The target was the protein component of ribonuclease P from a bacterium of the Terrabacteria group: MRRVVKREHRILKNEQFQNIIKNGKLTKTPLCYGYFAPNELETLRVGVAVSKKIGNAVTRNKIKRQIKAIVRPYIKTHTGDFIIVAKKEINNSSFGDLVDAIAKIFDSNGD

The starting binder was an antibody Fv: VH: EVQLQQSGPVLVKPGASVKISCKASGYTFTSHDMHWVRQSNGKSLEWIGRIDPSDGKTSYKHNFKDKASLTVDKSSSTAYMELHSLTSEDSAVYYCARGSGDYWGQGTTLTVSS VL: QAVVTQESALTTSPGETVTLTCRSSTGAITEDQLVNWVQEKPDHLFTGLIAGTFYRYPGVPARFSGSLIGDKAALTITGAQTEDEAIYFCALIVGLNSVFGGGTKLTVL

Backbone model:
Amino acid sequence: MRRVVKREHRILKNEQFQNIIKNGKLTKTPLCYGYFAPNELETLRVGVAVSKKIGNAVTRNKIKRQIKAIVRPYIKTHTGDFIIVAKKEINNSSFGDLVDAIAKIFDSNGD
Amino acid sequence: EVQLQQSGPVLVKPGASVKISCKASGYTFTSHDMHWVRQSNGKSLEWIGRIDPSDGKTSYKHNFKDKASLTVDKSSSTAYMELHSLTSEDSAVYYCARGSGDYWGQGTTLTVSS
Amino acid sequence: QAVVTQESALTTSPGETVTLTCRSSTGAITEDQLVNWVQEKPDHLFTGLIAGTFYRYPGVPARFSGSLIGDKAALTITGAQTEDEAIYFCALIVGLNSVFGGGTKLTVL
Repeated sequence: MRRVVKREHRILKNEQFQNIIKNGKLTKTPLCYGYFAPNELETLRVGVAVSKKIGNAVTRNKIKRQIKAIVRPYIKTHTGDFIIVAKKEINNSSFGDLVDAIAKIFDSNGD
Repeated sequence: EVQLQQSGPVLVKPGASVKISCKASGYTFTSHDMHWVRQSNGKSLEWIGRIDPSDGKTSYKHNFKDKASLTVDKSSSTAYMELHSLTSEDSAVYYCARGSGDYWGQGTTLTVSS
Repeated sequence: QAVVTQESALTTSPGETVTLTCRSSTGAITEDQLVNWVQEKPDHLFTGLIAGTFYRYPGVPARFSGSLIGDKAALTITGAQTEDEAIYFCALIVGLNSVFGGGTKLTVL
């Protein structure tokens, strides 16, 4: 199993996570919200949030893996801190729909 | 059942503008972007741009920024592409496609001839 | 700018397994790229098959599968049927843009 997103590209601290959601630039899509803040690291960092309202642990982990897989192409072309927050509509979407939604988040920021 | 119904074939002279329609049914129109693609002379497909029907925001491939203008009418669930300053090189079949391309319109043949 | 290359034509028979490939001029296609596959049947009938290299759209028959083989993306039809005769395009997904290959004409006979 190939790694989806390495640790250096993940947002690990809860305080950073909450600050980005509070103060970051919001991009709304039909399937997820994207929050963006520039960073001084010249690298991409991504956090993924899937609330318990979305589904059970198996479903939430599947969604997280899908989002991390879709984010990988942006590591070489984008920098900054991104938080991607799943919406409940994601449960009735295809993988292709999620690719398109996440592309809108990265089209708006960090390139 | 998702359907994308495009307007019929168009024959125009160089320098003209044309507006192609794509009427969506069978899903919530604002839930997916509408993408536009063309195919010249049976060659490879070429992405033109996309529009988000919920807010009207657009993105274009660089070489189409001055060629194409994308709009939507939410009340009729219809996306439009206007093509400007047409030349014979713009002759192609033009498609709308929902999102990343699960459903496509039937195509609109544009012929630009003097 | 990437150039995406596909076999121009392939021939198979009903019941056989056939694999179509998709190559990028910019390097190997890995899990760091997303590839879509689209089917064109006669009279401009386009249908999405595979999103993100591996994932069938709902309603797409299970005989279609997407994979990575060596440095290429691949579409495999396991047990081809006569209705699978079509042109197959791959597209390298770059943000909101799609960079299409030239298409593979698959003949089933």

Residues are numbered sequentially along each chain, with H: marking the heavy chain, L: the light chain and no prefix the target. All structures and binding effects here came from modeling, and none was checked by experiment.

The site was largely helical. At the start, the heavy chain hydrogen-bonded to Asp97, Asp100 and Asp107, and formed salt bridges to Lys104 through H:Asp33 and H:Asp52. The light chain covered Ile70, Pro73, Phe95, Val99 and Ala103, and paired L:Asp32 with Arg72. Each mutant was built on the best design so far, called the template, and compared with it.

## Mutant 1: L:L34V and L:Y55L

L:L34V with L:Y55L was predicted to destabilize the complex severely. In the template, L:Leu34 of CDR-L1 rested on Ile70, Pro73 and Val99, and L:Tyr55 of CDR-L2 on Phe95. The smaller replacements may have left these hydrophobic surfaces poorly covered, but the mutant could not be placed reliably, and neither mutation could be blamed alone.

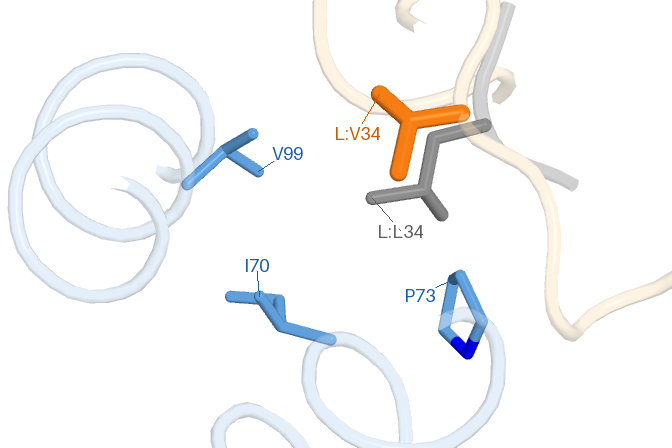
L:L34V laid onto the template's pose near Ile70, Pro73 and Val99, with the old side chain gray, the new one orange and target residues blue. In every panel, a dashed line is a polar contact in that particular model; the text follows the consensus of the predictions, so the two can differ.

## Mutant 2: H:T30I and L:L34R

Computed binding went down sharply with H:T30I and L:L34R, and no dependable pose emerged. H:Thr30 of CDR-H1 had only grazed Pro30. The likelier cause was therefore L:Arg34, which brought a long, charged side chain to the nonpolar patch that leucine had covered.

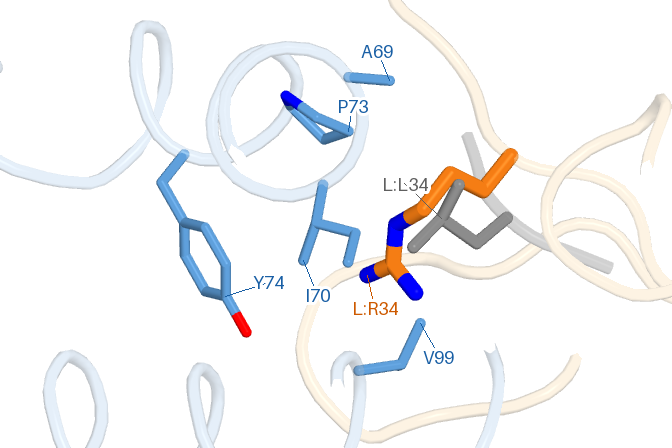
L:L34R with Ala69, Ile70, Pro73, Tyr74 and Val99.

## Mutant 3: H:G99S

H:G99S came out behind in the prediction. H:Gly99 of CDR-H3 had hardly reached Asp100, whereas serine packed against Asp97 and hydrogen-bonded to it. The light chain gained some contacts too, but H:Asp33 lost its packing on Lys104, H:Ser100 on Gly96 and L:Leu96 on Asp107. Making room for a side chain may have cost more than the new bond returned.

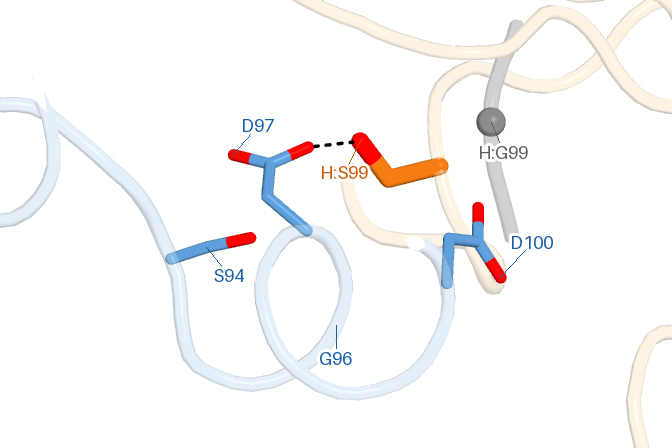
H:G99S with Ser94, Gly96, Asp97 and Asp100.

## Mutant 4: H:S100Q and L:G52K

Together, H:S100Q and L:G52K were expected to reduce affinity greatly. H:Ser100 had sat against Gly96, hydrogen-bonded to its backbone, while L:Gly52 lay at the edge of Phe95. Either longer side chain could have crowded this end of the helix, though the modeled pose was too uncertain to tell.

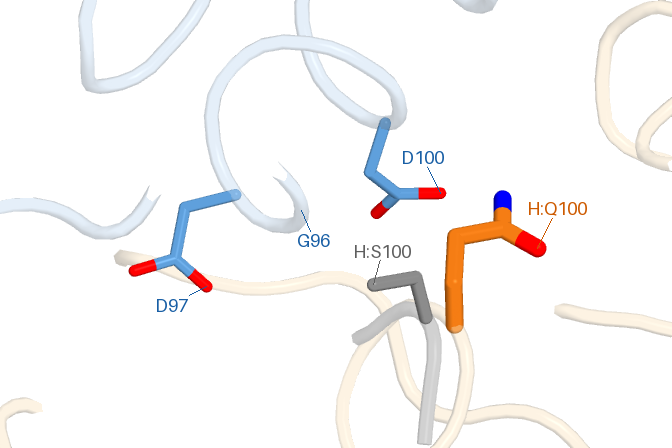
H:S100Q laid onto the template's pose near Gly96, Asp97 and Asp100.

## Mutant 5: H:S31N and H:D102E

The pair H:S31N and H:D102E was predicted to stabilize the complex. In CDR-H1, H:Ser31 had just brushed Pro30, whereas asparagine packed on Glu89. In CDR-H3, H:Glu102 remained near the like-charged Asp97 but hydrogen-bonded to Ser94, plausibly thanks to its extra methylene.

H:Asp33 shifted its packing from Lys104 to Asp100, H:His32 settled against Ser93 and Asp97, and L:Leu96 left Asp107. The benefit could not be divided between the mutations, and both entered the new template.

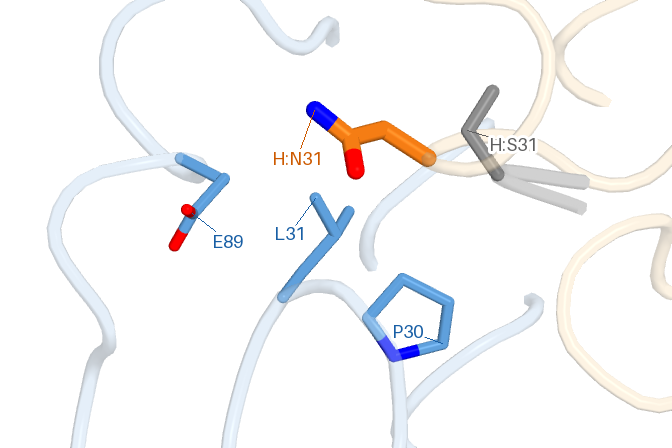
H:S31N with Pro30, Leu31 and Glu89.

## Mutant 6: H:D33Y

With H:D33Y, computed binding went down steeply. H:Asp33 of CDR-H1 had lain close to the negative Asp100, but had also formed a salt bridge with Lys104. Tyrosine packed on both without a charge to offer, and L:Leu96 lost contact with them. The salt bridge was apparently worth more than relief from the repulsion, although the ring's bulk may also have hurt.

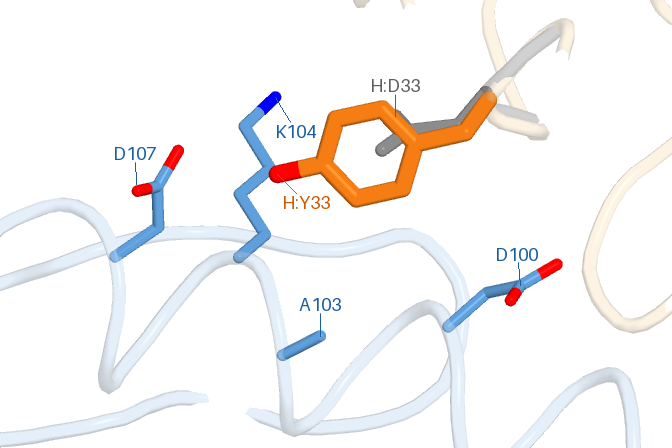
H:D33Y with Asp100, Ala103, Lys104 and Asp107, the template laid onto the mutant's pose.

## Mutant 7: H:G99S and H:S100M

Combining H:G99S and H:S100M was expected to reduce affinity. In this template, H:Gly99 bonded to Asp97 through its backbone and H:Ser100 hydrogen-bonded to Asp100. The new H:Ser99 still bonded to Asp97, while H:Met100 traded the polar link for packing on Gly96, Val99 and Asp100. H:His32 came away from Ser93. The added contact evidently did not pay for the disturbance in CDR-H3.

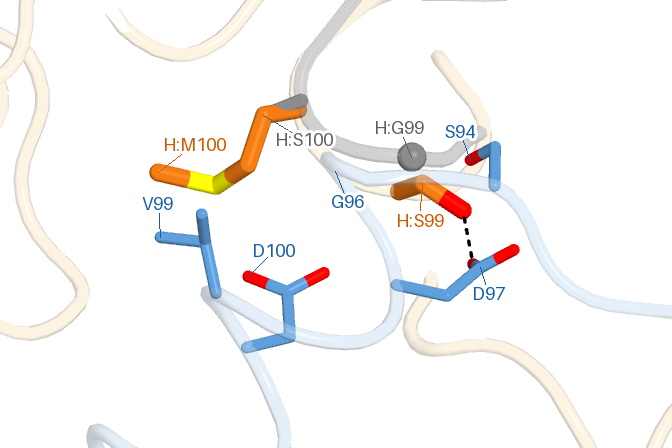
H:G99S and H:S100M with Ser94, Gly96, Asp97, Val99 and Asp100.

## Mutant 8: L:S98W

L:S98W left computed binding about the same. Neither serine nor tryptophan at this CDR-L3 position made lasting contact with the target, so the large ring seemingly had nothing to contribute. The backbone bond from H:Gly99 to Asp97 disappeared at no evident cost, and the template was retained.

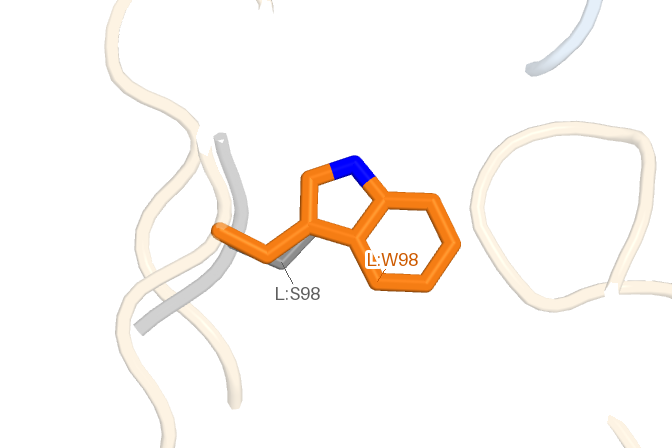
L:S98W, with no target residue near enough to draw.

## Mutant 9: H:D33Y and H:K57R

The mutant carrying H:D33Y and H:K57R came out far behind in the prediction. Its pose shifted, with H:Tyr33 packing on Ala103 and Lys104 and hydrogen-bonding to Asp107. In CDR-H2, H:Arg57 bonded to the backbone of Asp107 where lysine had made no stable contact, and H:Arg50 formed a salt bridge with the same residue. These gains apparently could not replace the salt bridge from H:Asp33 to Lys104 and the lost packing of H:His35 on Asp100.

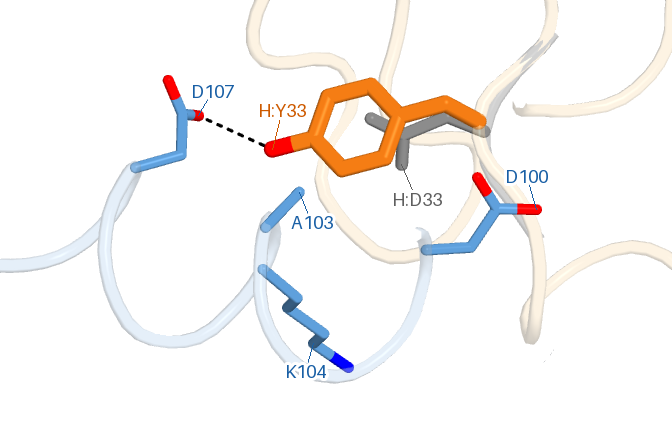
H:D33Y with Asp100, Ala103, Lys104 and Asp107, the template laid onto the mutant's pose.

## Mutant 10: H:G99S

Made alone on the current template, H:G99S was predicted to destabilize the complex. Serine packed on Asp97 and bonded to it, but glycine's backbone had already supplied such a bond, and H:His32 lost Ser93. The setback on both templates suggested that the loop preferred glycine's small size or flexibility.

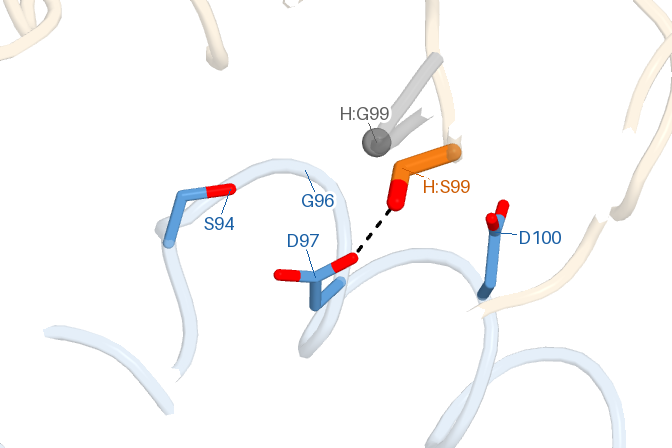
H:G99S with Ser94, Gly96, Asp97 and Asp100.

## Mutant 11: L:I93F

L:I93F was expected to reduce affinity drastically, and the complex no longer modeled convincingly. L:Ile93 of CDR-L3 had made only glancing contact with Val99, so lost packing hardly explained the result. The rigid ring may have been too large for the space or have distorted the neighboring loops.

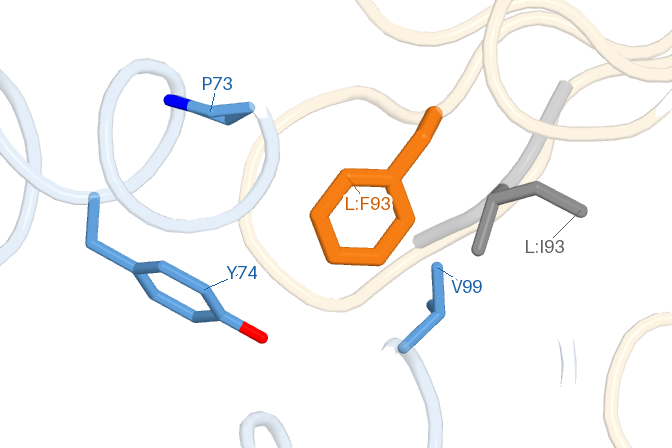
L:I93F with Pro73, Tyr74 and Val99.

## Mutant 12: H:S54Y

Computed binding went down with H:S54Y. H:Ser54 of CDR-H2 had skimmed Pro30, and tyrosine found no consistent partner. Aromatic rings often stack on proline, but this one did not, and the contacts gave no clear reason for the decline.

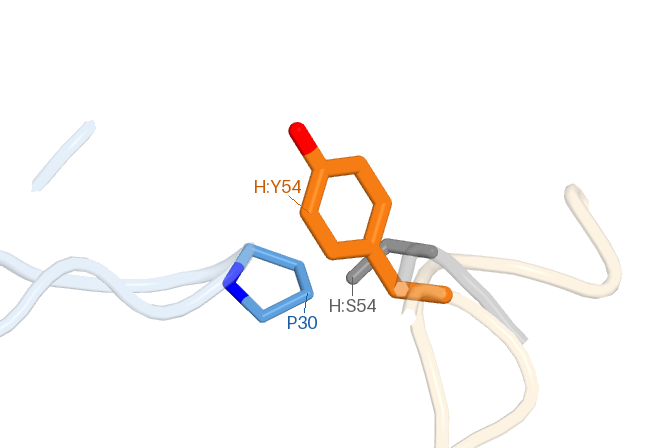
H:S54Y with Pro30.

## Mutant 13: H:K57R and L:G95P

H:K57R paired with L:G95P was predicted to destabilize the complex strongly. H:Arg57 gained only fleeting contact with Thr27, Lys104 and Ser108. In CDR-L3, proline packed on Tyr74, which glycine had scarcely touched. However, the backbone bonds from L:Glu31 to Arg72 and from H:Gly99 to Asp97 were lost. Proline's constrained backbone may have reshaped the loop, though its effect was not isolated.

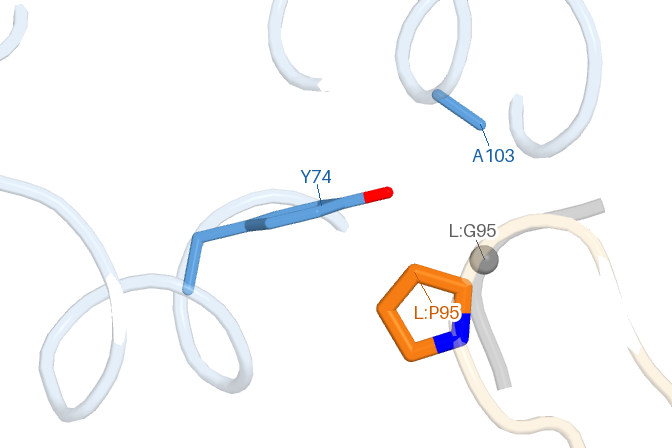
L:G95P with Tyr74 and Ala103.

## Mutant 14: H:D33K and H:S54V

With H:D33K and H:S54V, the design came out far behind in the prediction and had no trustworthy pose. Lysine might have complemented Asp100, but it replaced the salt bridge to Lys104 with a like charge. That reversal seemed a likelier cause than the change at H:Ser54, on the fringe near Pro30.

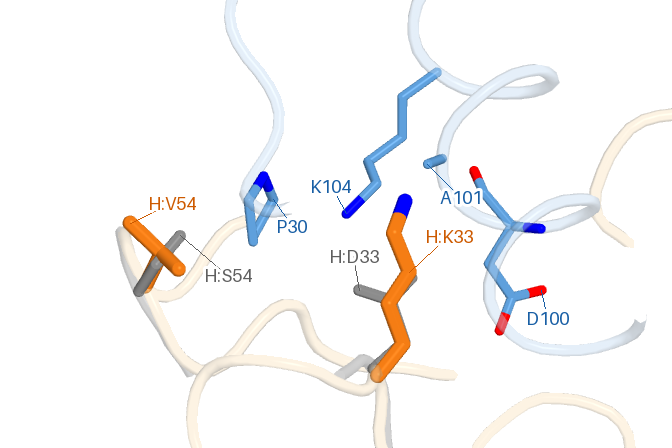
H:D33K and H:S54V laid onto the template's pose near Pro30, Asp100, Ala101 and Lys104.

## Mutant 15: L:L96F

L:L96F was expected to enhance affinity. L:Leu96 of CDR-L3 had packed on Asp100, Ala103 and Lys104. Phenylalanine gave up Asp100 but reached along the helix to Asp107, and H:Asp52 gained packing on Lys104. The broad ring probably made a better cover for the small alanine and the aliphatic stem of the lysine. This mutant became the template.

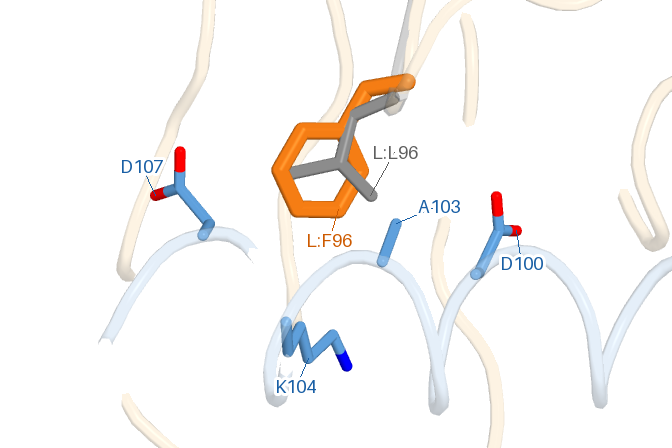
L:L96F with Asp100, Ala103, Lys104 and Asp107.

## Mutant 16: H:N31Y and L:Q33D

H:N31Y and L:Q33D together came out level in the prediction. H:Tyr31 kept asparagine's contact with Glu89 and added Pro30. In CDR-L1, L:Gln33 had only skirted Arg3 and Pro73, whereas aspartate made a backbone hydrogen bond with Arg3 and a salt bridge with Lys76. Such peripheral contacts may do little more than replace interactions with water. Neither mutation was kept.

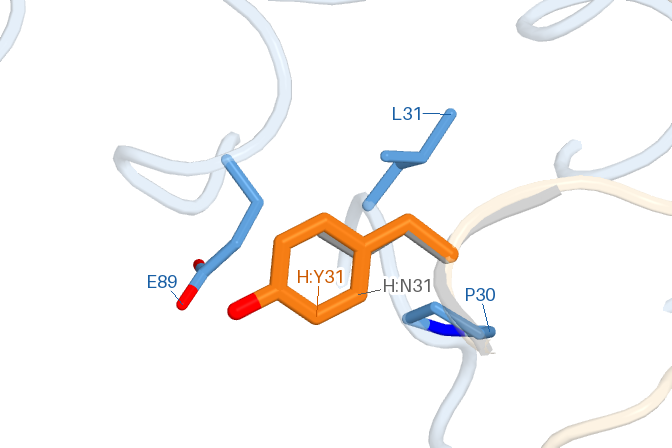
H:N31Y with Pro30, Leu31 and Glu89.

## Mutant 17: H:R50M and L:Y57S

Computed binding went down heavily for H:R50M with L:Y57S. Methionine removed the positive charge that H:Arg50 held near Lys104, but hardly touched that residue. In CDR-L2, serine lost the packing that L:Tyr57 had made on Ser94. Losing this ring, or a structural role of the arginine, could have outweighed any electrostatic relief.

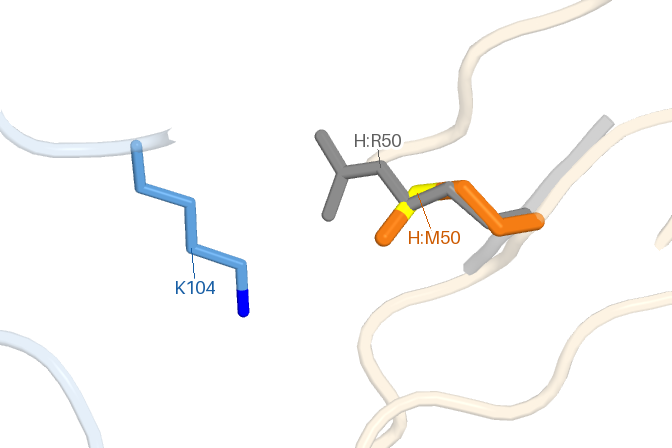
H:R50M with Lys104.

## Mutant 18: L:Y55R

L:Y55R was predicted to leave the stability of the complex essentially unchanged, and it was not adopted. Arginine packed on Phe95 as tyrosine had. Its long stem and flat guanidinium group can both lie against a ring, which may explain why it served about equally well.

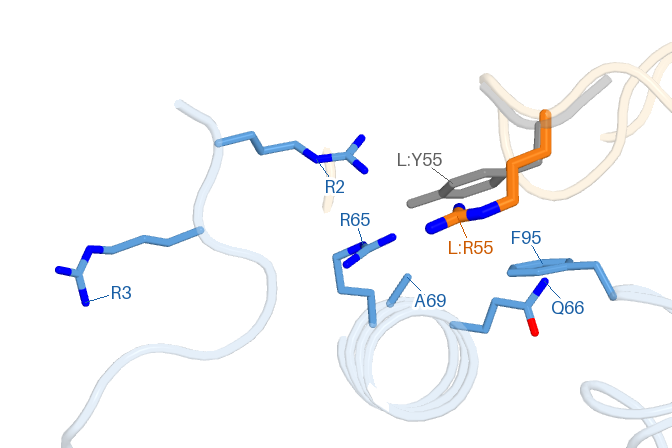
L:Y55R with Arg2, Arg3, Arg65, Gln66, Ala69 and Phe95.

## The resulting design

The best design carried H:S31N, H:D102E and L:L96F. It came out far ahead of the start in the prediction, with a confidently modeled interface.

Its sequence was: VH: EVQLQQSGPVLVKPGASVKISCKASGYTFTNHDMHWVRQSNGKSLEWIGRIDPSDGKTSYKHNFKDKASLTVDKSSSTAYMELHSLTSEDSAVYYCARGSGEYWGQGTTLTVSS VL: QAVVTQESALTTSPGETVTLTCRSSTGAITEDQLVNWVQEKPDHLFTGLIAGTFYRYPGVPARFSGSLIGDKAALTITGAQTEDEAIYFCALIVGFNSVFGGGTKLTVL

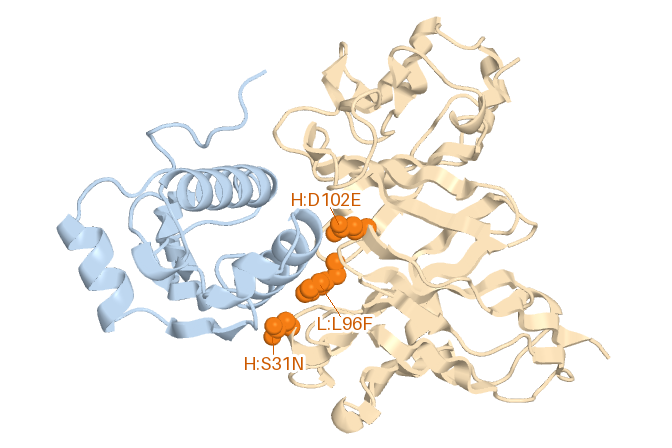
The whole final complex, with the target pale blue, the binder pale orange and the side chains that differ from the start as orange spheres.

## What the predictions favored

The predictions favored polar partners along the helix bearing Asp97, Asp100 and Lys104. H:His32 and H:His35 hydrogen-bonded to the aspartates, H:Arg98 paired with Asp97, and H:Asp33 and H:Asp52 met Lys104. An acid at H:33 was preferred despite the nearby Asp100. At the rim, H:Asn31 against Glu89 and H:Glu102 reaching Ser94 were favored as a pair.

The light chain supplied most of the nonpolar cover: leucine at L:34 on Ile70 and Pro73, phenylalanine at L:96 over Ala103 and Lys104, and tyrosine at L:57 on Ser94. Phe95 accepted either tyrosine or arginine at L:55, and L:Asp32 balanced Arg72.

The predictions argued against replacing H:Gly99 with serine, L:Ile93 with phenylalanine or H:Ser54 with tyrosine. Mutants that altered L:Leu34, enlarged H:Ser100 or put proline at L:95 also fell behind, though always alongside another mutation. Extra contacts at the edge brought no assured gain, and removing a like charge was not favored when a salt bridge or ring contact went with it.